Engineer: The target is a SET domain-containing protein from Fungi incertae sedis: MPSNQECETDVNKPLSFNKDLSELVQVLKPLNGEKNFTSKLVSKVHFKAGQIIYPLKGLTLAKKRYTTVQIGENNHIELNSDLVYMNHSCDPSVNVDTDNRFVIAMKDIAPGAELTFFYPTTEWDMDQPFQCWCSHPKCIKEVQGAKYLPKHVFEENKYIFNSHILKLKASE

The starting nanobody, numbered sequentially, is: QVQLVETGGGLVQPGGSLRLSCTASGFEDLSLISTWYRQAPGKQRELVAVIILDGSGRNYTDSVRGRFTISRDNTKNMVYLQMNSLKPEDTAVYYCNVQSPNSWGQGTQVTVSS

Here is the predicted structure of the unmutated complex.
Amino acid sequence: MPSNQECETDVNKPLSFNKDLSELVQVLKPLNGEKNFTSKLVSKVHFKAGQIIYPLKGLTLAKKRYTTVQIGENNHIELNSDLVYMNHSCDPSVNVDTDNRFVIAMKDIAPGAELTFFYPTTEWDMDQPFQCWCSHPKCIKEVQGAKYLPKHVFEENKYIFNSHILKLKASE
Amino acid sequence: QVQLVETGGGLVQPGGSLRLSCTASGFEDLSLISTWYRQAPGKQRELVAVIILDGSGRNYTDSVRGRFTISRDNTKNMVYLQMNSLKPEDTAVYYCNVQSPNSWGQGTQVTVSS
């Protein structure tokens, strides 16, 4: 286990939050066999663009699987919270900062609006790729991880890739 | 090589003002998120202000809201922190951070003292 991963610095841990995550967000799950409705994480409150939503805390190292988030070139973690229900979007509402260990609003998020992030900003080579149906004009169509992104997606300055993704890209 | 350099710190009396600058070099474009943090002796480093995109989103920690203003100039690759109505509690080393790549400056000291 890398020693620097377990060392929380003051810069990696914003001020203590006074609220539990359950006061801020809610998981919406499919009702009784609804096949076309995927679980999603929605806001219960208003977040302003630039607002830290929640710290990434209580993380445990894990083998890569569909519930994990990649935090290093070879390291994955379980979020151990309802943050795991954040879906992919090619026009995301939040950014997951694995270097500084928080989730931050990229736009104003009204109550009831979904928290989504661009999965390739944390995931290099996903075990379970899937097709994106967001219909955004610049949708990447397939979500496979940053390894498979066209070069122009990195060059457009649209997404904020975490340090481990940039390191892996440079090593290709 | 990406480098950030903070300038504009110094000694100022309570109620005074300072403007911090963060100069970025080795970037093609500044990251979509730029942040000022501060760390006082014996305290945790804390987020002070965030600016997203070309100023469309700005946010501040509660203790500085209404007194500090973050801004950026993308043509110069500069991020600024205007600090007004300074208090002794604002004494700290101030750091600029950008993400993608995650980069930090060396910091600039702000001291608010009579």

Analyst: All structures and outcomes here are computed, not measured.

Engineer: What does p.Gln99Met do? This CDR3 glutamine hydrogen-bonds to target Asn95, Asp97 and Asn162 and rests against Ile160.

Analyst: Predicted binding is greatly reduced, and no reliable pose emerges. Methionine has similar reach but lacks the amide, which this polar patch probably needs.

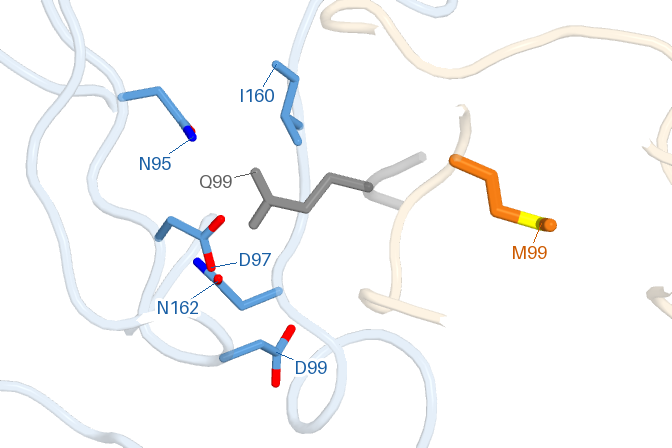
The p.Gln99Met variant overlaid on the earlier pose near target Asn95, Asp97 and Asn162, with the old side chain gray, the new orange and target residues blue. Throughout, dashed lines are the polar contacts of just the one model drawn; a bond that most other predictions lack is treated as absent in the text.

Engineer: And p.Leu53Arg/p.Gly57Ser in CDR2? Leu53 has no lasting contact, and Gly57 grazes target Ala49.

Analyst: The pair underperforms badly in silico, with no dependable placement. Such sparse contacts don't explain why.

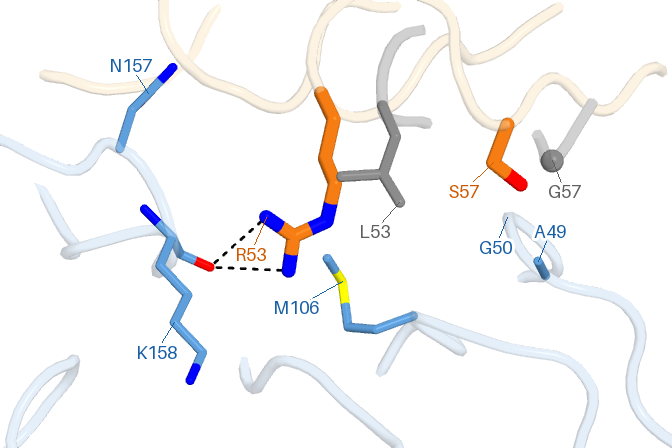
p.Leu53Arg/p.Gly57Ser near target Ala49 and Asn157.

Engineer: What about p.Glu28Thr/p.Asp29Thr/p.Ser100Gly? In CDR1, Glu28 is free and Asp29 brushes target Asn157. In CDR3, Ser100 meets target Ile160 and hydrogen-bonds to Phe161's backbone.

Analyst: Predicted binding improves, making this the working design. The threonines add no contacts, but Gly100 forms a backbone-to-backbone hydrogen bond with target Ser163. Binder Pro101 gains target Leu166, and binder Gln44 gains Lys13. Glycine may let the loop settle differently, though no swap is isolated.

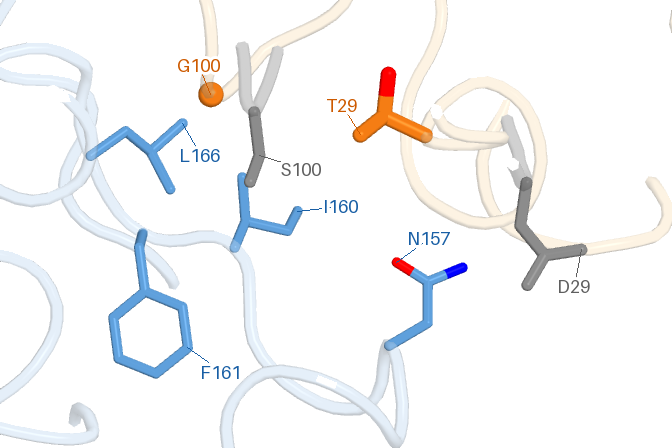
p.Asp29Thr/p.Ser100Gly near target Asn157, Ile160 and Phe161.

Engineer: Then p.Leu32Ile/p.Gly100Ile/p.Pro101Gln? CDR1's Leu32 lies against target Lys158, Tyr159 and Ile160, while Gly100 and Pro101 hold those new contacts.

Analyst: It falls far behind in silico and has no trustworthy pose. Branching next to the backbone could strain either loop, but the cause is unresolved.

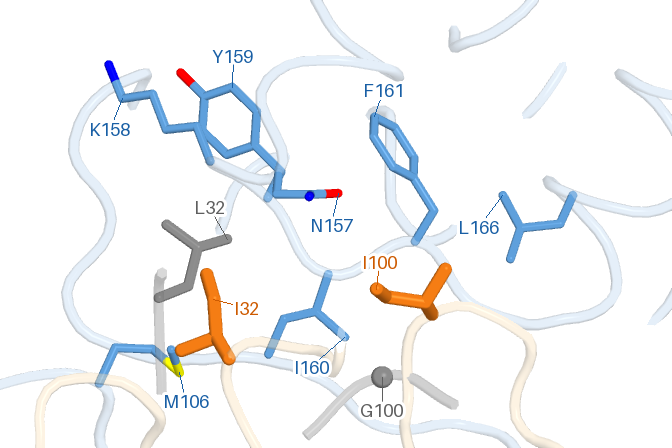
p.Leu32Ile/p.Gly100Ile near target Tyr159, Ile160 and Phe161.

Engineer: How about p.Leu32Tyr/p.Ile52Leu/p.Gly100Tyr? Besides those same Leu32 and Gly100 sites, it changes CDR2's Ile52, which sits on target Ala49, Gly50 and Met106.

Analyst: Predicted binding drops sharply, leaving the pose uncertain. The two rings may crowd the interface, and Leu52 can't be judged separately.

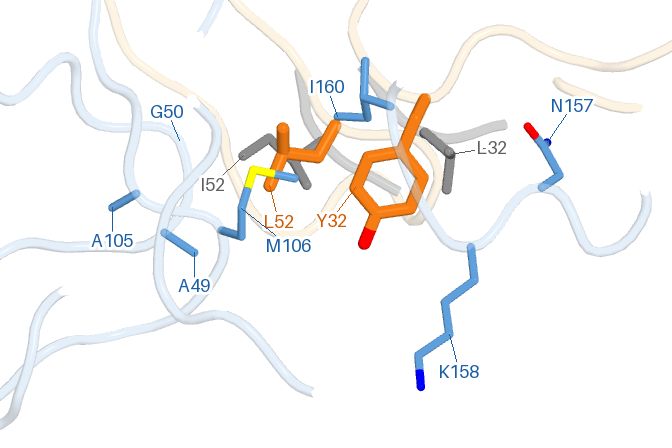
p.Leu32Tyr/p.Ile52Leu near target Ala49, Met106 and Ile160.

Engineer: And p.Ile33Trp alone? This CDR1 isoleucine nestles against target Met106 and Ile160.

Analyst: It heavily underperforms in silico, without a credible pose. Tryptophan is also hydrophobic, so its bulk is the likely problem.

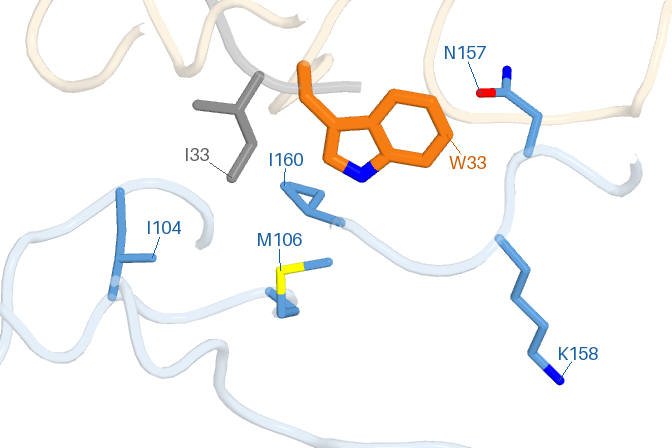
p.Ile33Trp near target Met106 and Ile160.

Engineer: What of p.Thr29Glu/p.Leu32Arg/p.Gly100Ser/p.Asn102Tyr? Thr29 skims target Asn157, and Leu32 and Gly100 sit as before. CDR3's Asn102 touches target Asp99 and hydrogen-bonds to Asn100.

Analyst: Predicted binding is much reduced. Glu29 makes no lasting contact, Arg32 lies on target Asn157 and Ile160, Ser100 returns to Phe161, and Tyr102 keeps only Asp99. Binder Tyr37 gains a hydrogen bond to target Asn100, but target Met106 and Leu166 lose their contacts with binder Ile33 and Pro101. Poorer hydrophobic packing may contribute.

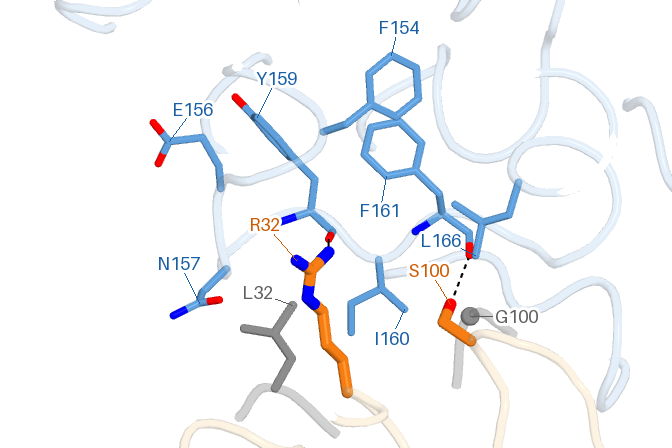
p.Leu32Arg/p.Gly100Ser near target Asn157, Ile160 and Phe161.

Engineer: And p.Ile52Asn/p.Arg58Thr/p.Gly100His? Binder Ile52 covers target Ala49, Gly50 and Met106, Arg58 grazes Ala49, and Gly100 bonds to Ser163.

Analyst: This variant does far worse in silico and finds no settled pose. A polar group on a nonpolar patch could be responsible, as could crowding at binder position 100.

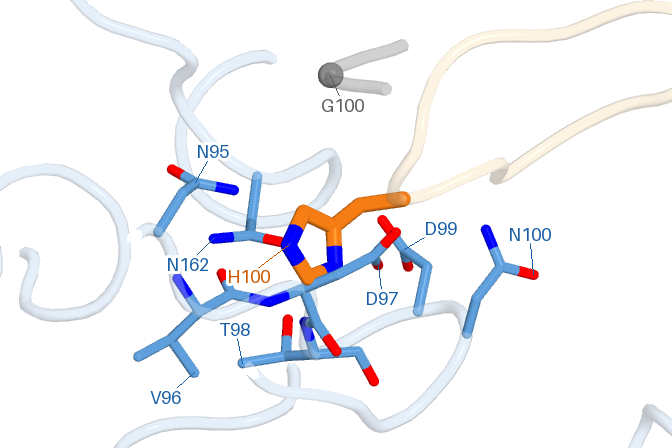
p.Gly100His overlaid on the earlier pose near target Asp97, Asp99 and Asn162.

Engineer: What happens with p.Ser31Gly/p.Asn102Gly? CDR1's Ser31 has no regular partner, while Asn102 engages target Asp99 and Asn100.

Analyst: It outperforms the working design in silico and replaces it. The glycines only brush target Asn157 and Ser163. In the framework, Tyr37 now hydrogen-bonds to target Asn100, and Leu47 reaches Leu15 and Phe102. Binder Ile33 loses target Met106, and Gln99 loses its Asn95 bond and Asp97 packing. Smaller residues may let the framework seat better.

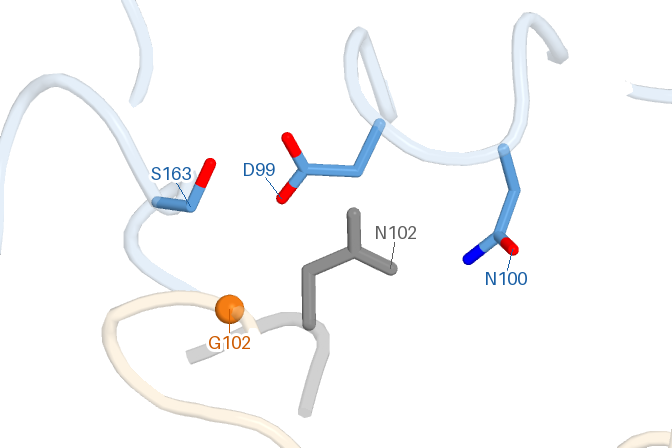
p.Asn102Gly near target Asp99, Asn100 and Ser163.

Engineer: Now p.Ile33Val/p.Ser34Ala/p.Leu53Arg/p.Gly57Ser? Ile33 currently contacts target Phe102 and Ile160, Ser34 has no partner, Leu53 rests on Met106, and Gly57 skims Ala49 and Gly50.

Analyst: Predicted binding is improved, and all four carry forward. The pose shifts: Val33 sits on target Phe102 and Ile104, Arg53 lies against and hydrogen-bonds to Tyr159, and Ser57 meets Ala49. Ala34 stays free. Binder Thr29 gains target Tyr159 and Leu32 gains Asn95 and Met106, while framework contacts with target Asn12 and Lys13 disappear. The same CDR2 pair fared badly earlier, so its effect seems to depend on the surrounding residues.

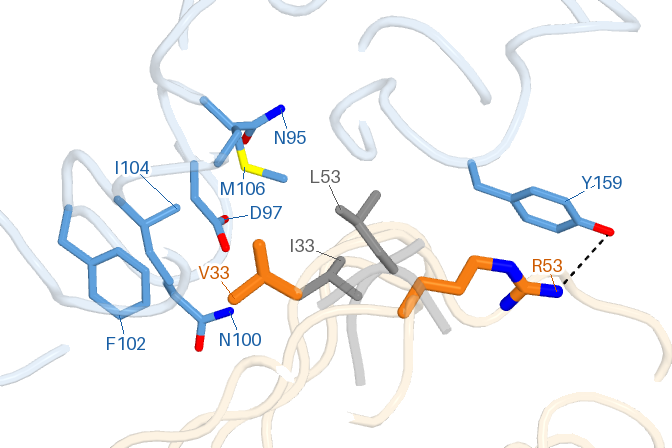
p.Ile33Val/p.Leu53Arg near target Phe102, Ile104 and Tyr159.

Engineer: And p.Gly31Met/p.Val33Leu/p.Arg53Asn? Gly31 grazes target Tyr159, Arg53 bonds to it, and Val33 touches Phe102 and Ile104.

Analyst: A steep fall in predicted binding follows, with no reliable pose. Asparagine may be too short to reach target Tyr159, or leucine too large for valine's place.

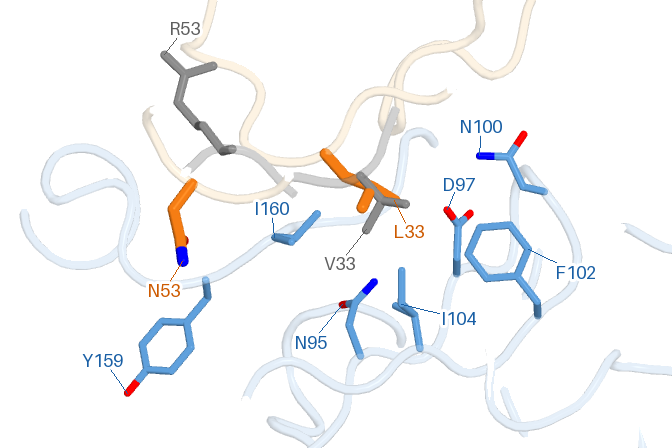
p.Val33Leu/p.Arg53Asn near target Phe102, Ile104 and Tyr159.

Engineer: What about p.Leu30Ile/p.Val50Asp/p.Ile52Gln? Leu30 brushes target Tyr159, CDR2's Val50 contacts target Ile52, and the binder's own Ile52 meets target Gly50 and Ile104.

Analyst: It underperforms severely in silico, and its placement is unclear. Burying a charge and an amide against nonpolar residues is plausibly costly.

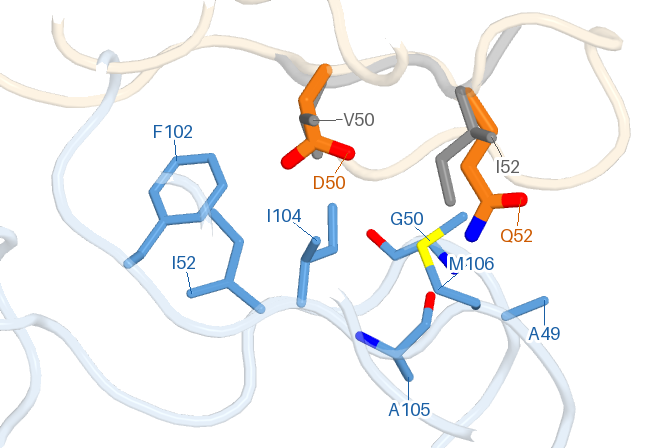
p.Val50Asp/p.Ile52Gln overlaid on the earlier pose near target Gly50, Ile52 and Ile104.

Engineer: And p.Arg53Gly by itself, at the residue that lies on and bonds to target Tyr159?

Analyst: Predicted binding is greatly reduced, with no convincing pose. This single swap suggests that arginine's long chain and hydrogen-bonding tip anchor the present arrangement.

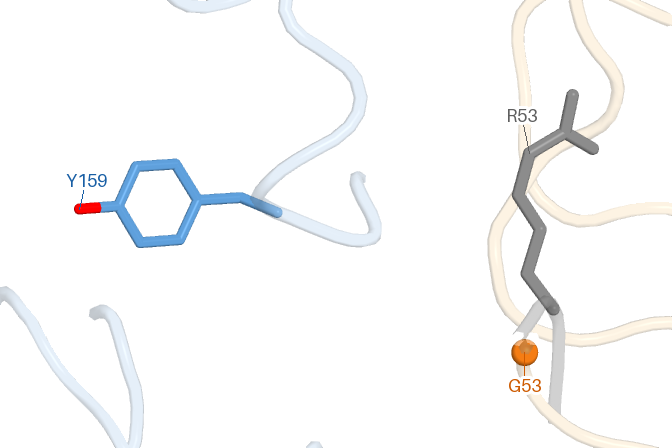
p.Arg53Gly beside target Tyr159.

Engineer: How does p.Val33Ile/p.Ser57Gln/p.Pro101Tyr fare? Val33 contacts target Phe102 and Ile104, Ser57 contacts Ala49, and Pro101 skims Ser163.

Analyst: Far worse in silico. Ile33 adds target Asn95 and Ile160, Gln57 keeps Ala49, and Tyr101 grazes Asp99 and Ser163. But the pose moves, taking binder Thr29 off target Tyr159 and Leu32 off Asn95 and Met106. Isoleucine served in the earlier pose, yet may displace its neighbors in this one.

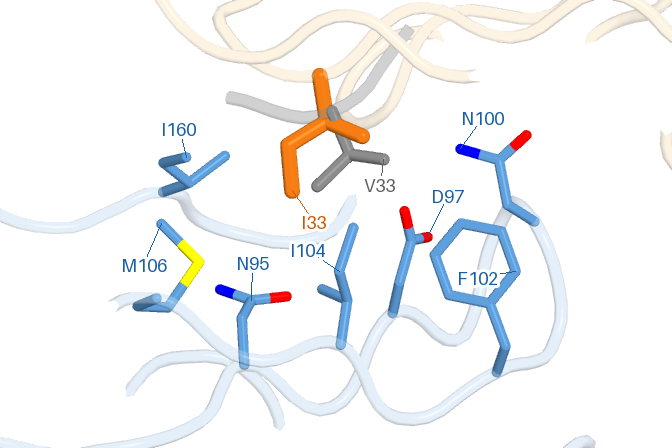
p.Val33Ile near target Asn95, Phe102, Ile104 and Ile160.

Engineer: And p.Ile52Leu alone, where the binder's isoleucine touches target Gly50 and Ile104?

Analyst: Predicted binding improves, so this becomes the working design. Leu52 spans target Ala49, Gly50 and Met106, though binder Gln99 loses packing against target Asn162. Branching farther from the backbone probably fits this patch better. Its earlier poor showing may reflect the accompanying tyrosines or the different background.

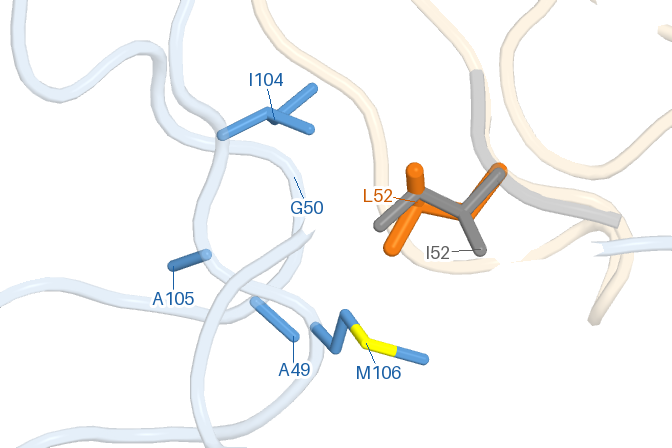
p.Ile52Leu near target Ala49, Gly50 and Met106.

Engineer: What about p.Leu32Phe/p.Val33Ile/p.Arg53Tyr/p.Ser57Gly? Leu32 contacts target Asn95, Met106 and Ile160 and shares a backbone hydrogen bond with Tyr159. Val33 meets target Asp97, Phe102 and Ile104, Arg53 holds Tyr159, and Ser57 touches Ala49.

Analyst: It trails by a wide margin in silico. In a shifted pose, Phe32 merely brushes target Ile160, Ile33 meets Asn95, Ile104 and Ile160, Tyr53 moves to Asn157, and Gly57 skims Ala49 and Gly50. Binder Thr29, Val50 and Asn97 lose contacts too. Releasing target Tyr159 probably contributes.

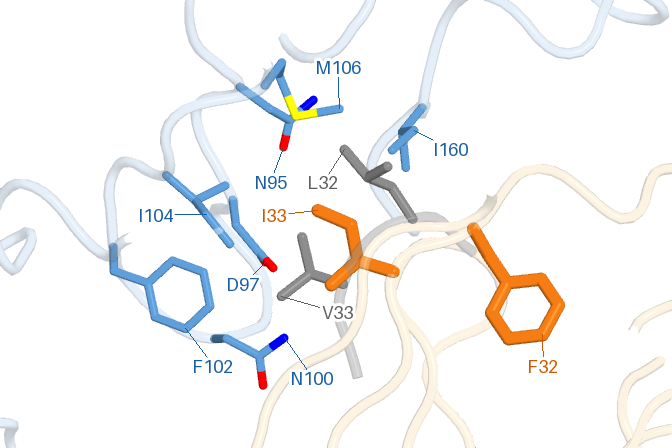
p.Leu32Phe/p.Val33Ile near target Asn95, Ile104 and Ile160.

Engineer: And p.Arg53Tyr/p.Pro101Ala? Arg53 holds target Tyr159, while Pro101 grazes Ser163 and Lys167.

Analyst: Predicted binding is much reduced, with no dependable pose. Losing arginine is the likelier cause, given the glycine result, though proline may also shape CDR3.

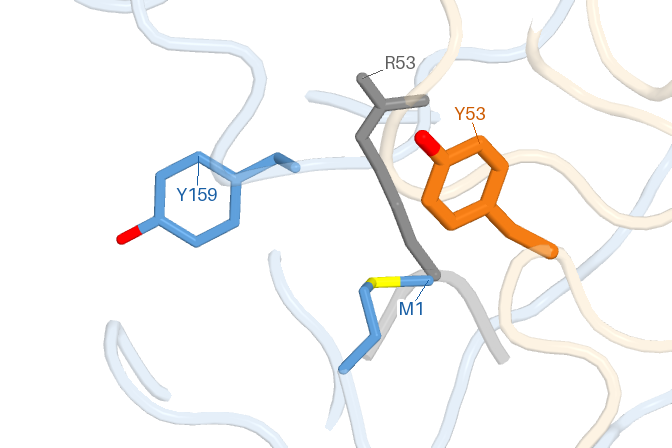
p.Arg53Tyr near target Met1 and Tyr159.

Engineer: Which design comes out best overall?

Analyst: The working design that gained p.Ile52Leu. It far outperforms the start in silico, with a confidently predicted interface. Its sequence is: QVQLVETGGGLVQPGGSLRLSCTASGFTTLGLVATWYRQAPGKQRELVAVILRDGSSRNYTDSVRGRFTISRDNTKNMVYLQMNSLKPEDTAVYYCNVQGPGSWGQGTQVTVSS

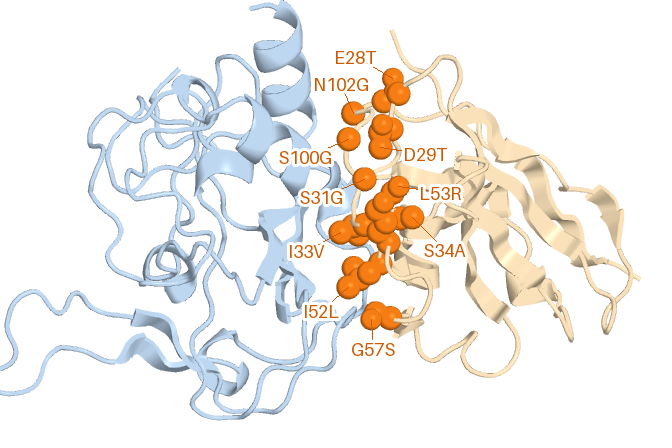
The final complex, with the target pale blue, the binder pale orange and side chains differing from the start as orange spheres.

Engineer: So what does this target want from a binder?

Analyst: The predictions favor modest aliphatic side chains on its hydrophobic surface: binder Leu32 on target Met106 and Ile160, Val33 on Phe102 and Ile104, Val50 on Ile52, and Leu52 on Ala49, Gly50 and Met106. They also favor specific polar partners: binder Arg53 for target Tyr159, Gln99 for Asn95 and Asn162, and Tyr37 and Asn97 for Asn100. Glycines at binder positions 31, 100 and 102 suit the modelled fit, though none is tested alone.

The predictions argue against tryptophan at binder position 33, removing Arg53 from this pose, or losing Gln99's amide. From combined swaps, and so less certainly, they also disfavor rings or charge at 32, polar groups at 50 and 52, and bulk at 100.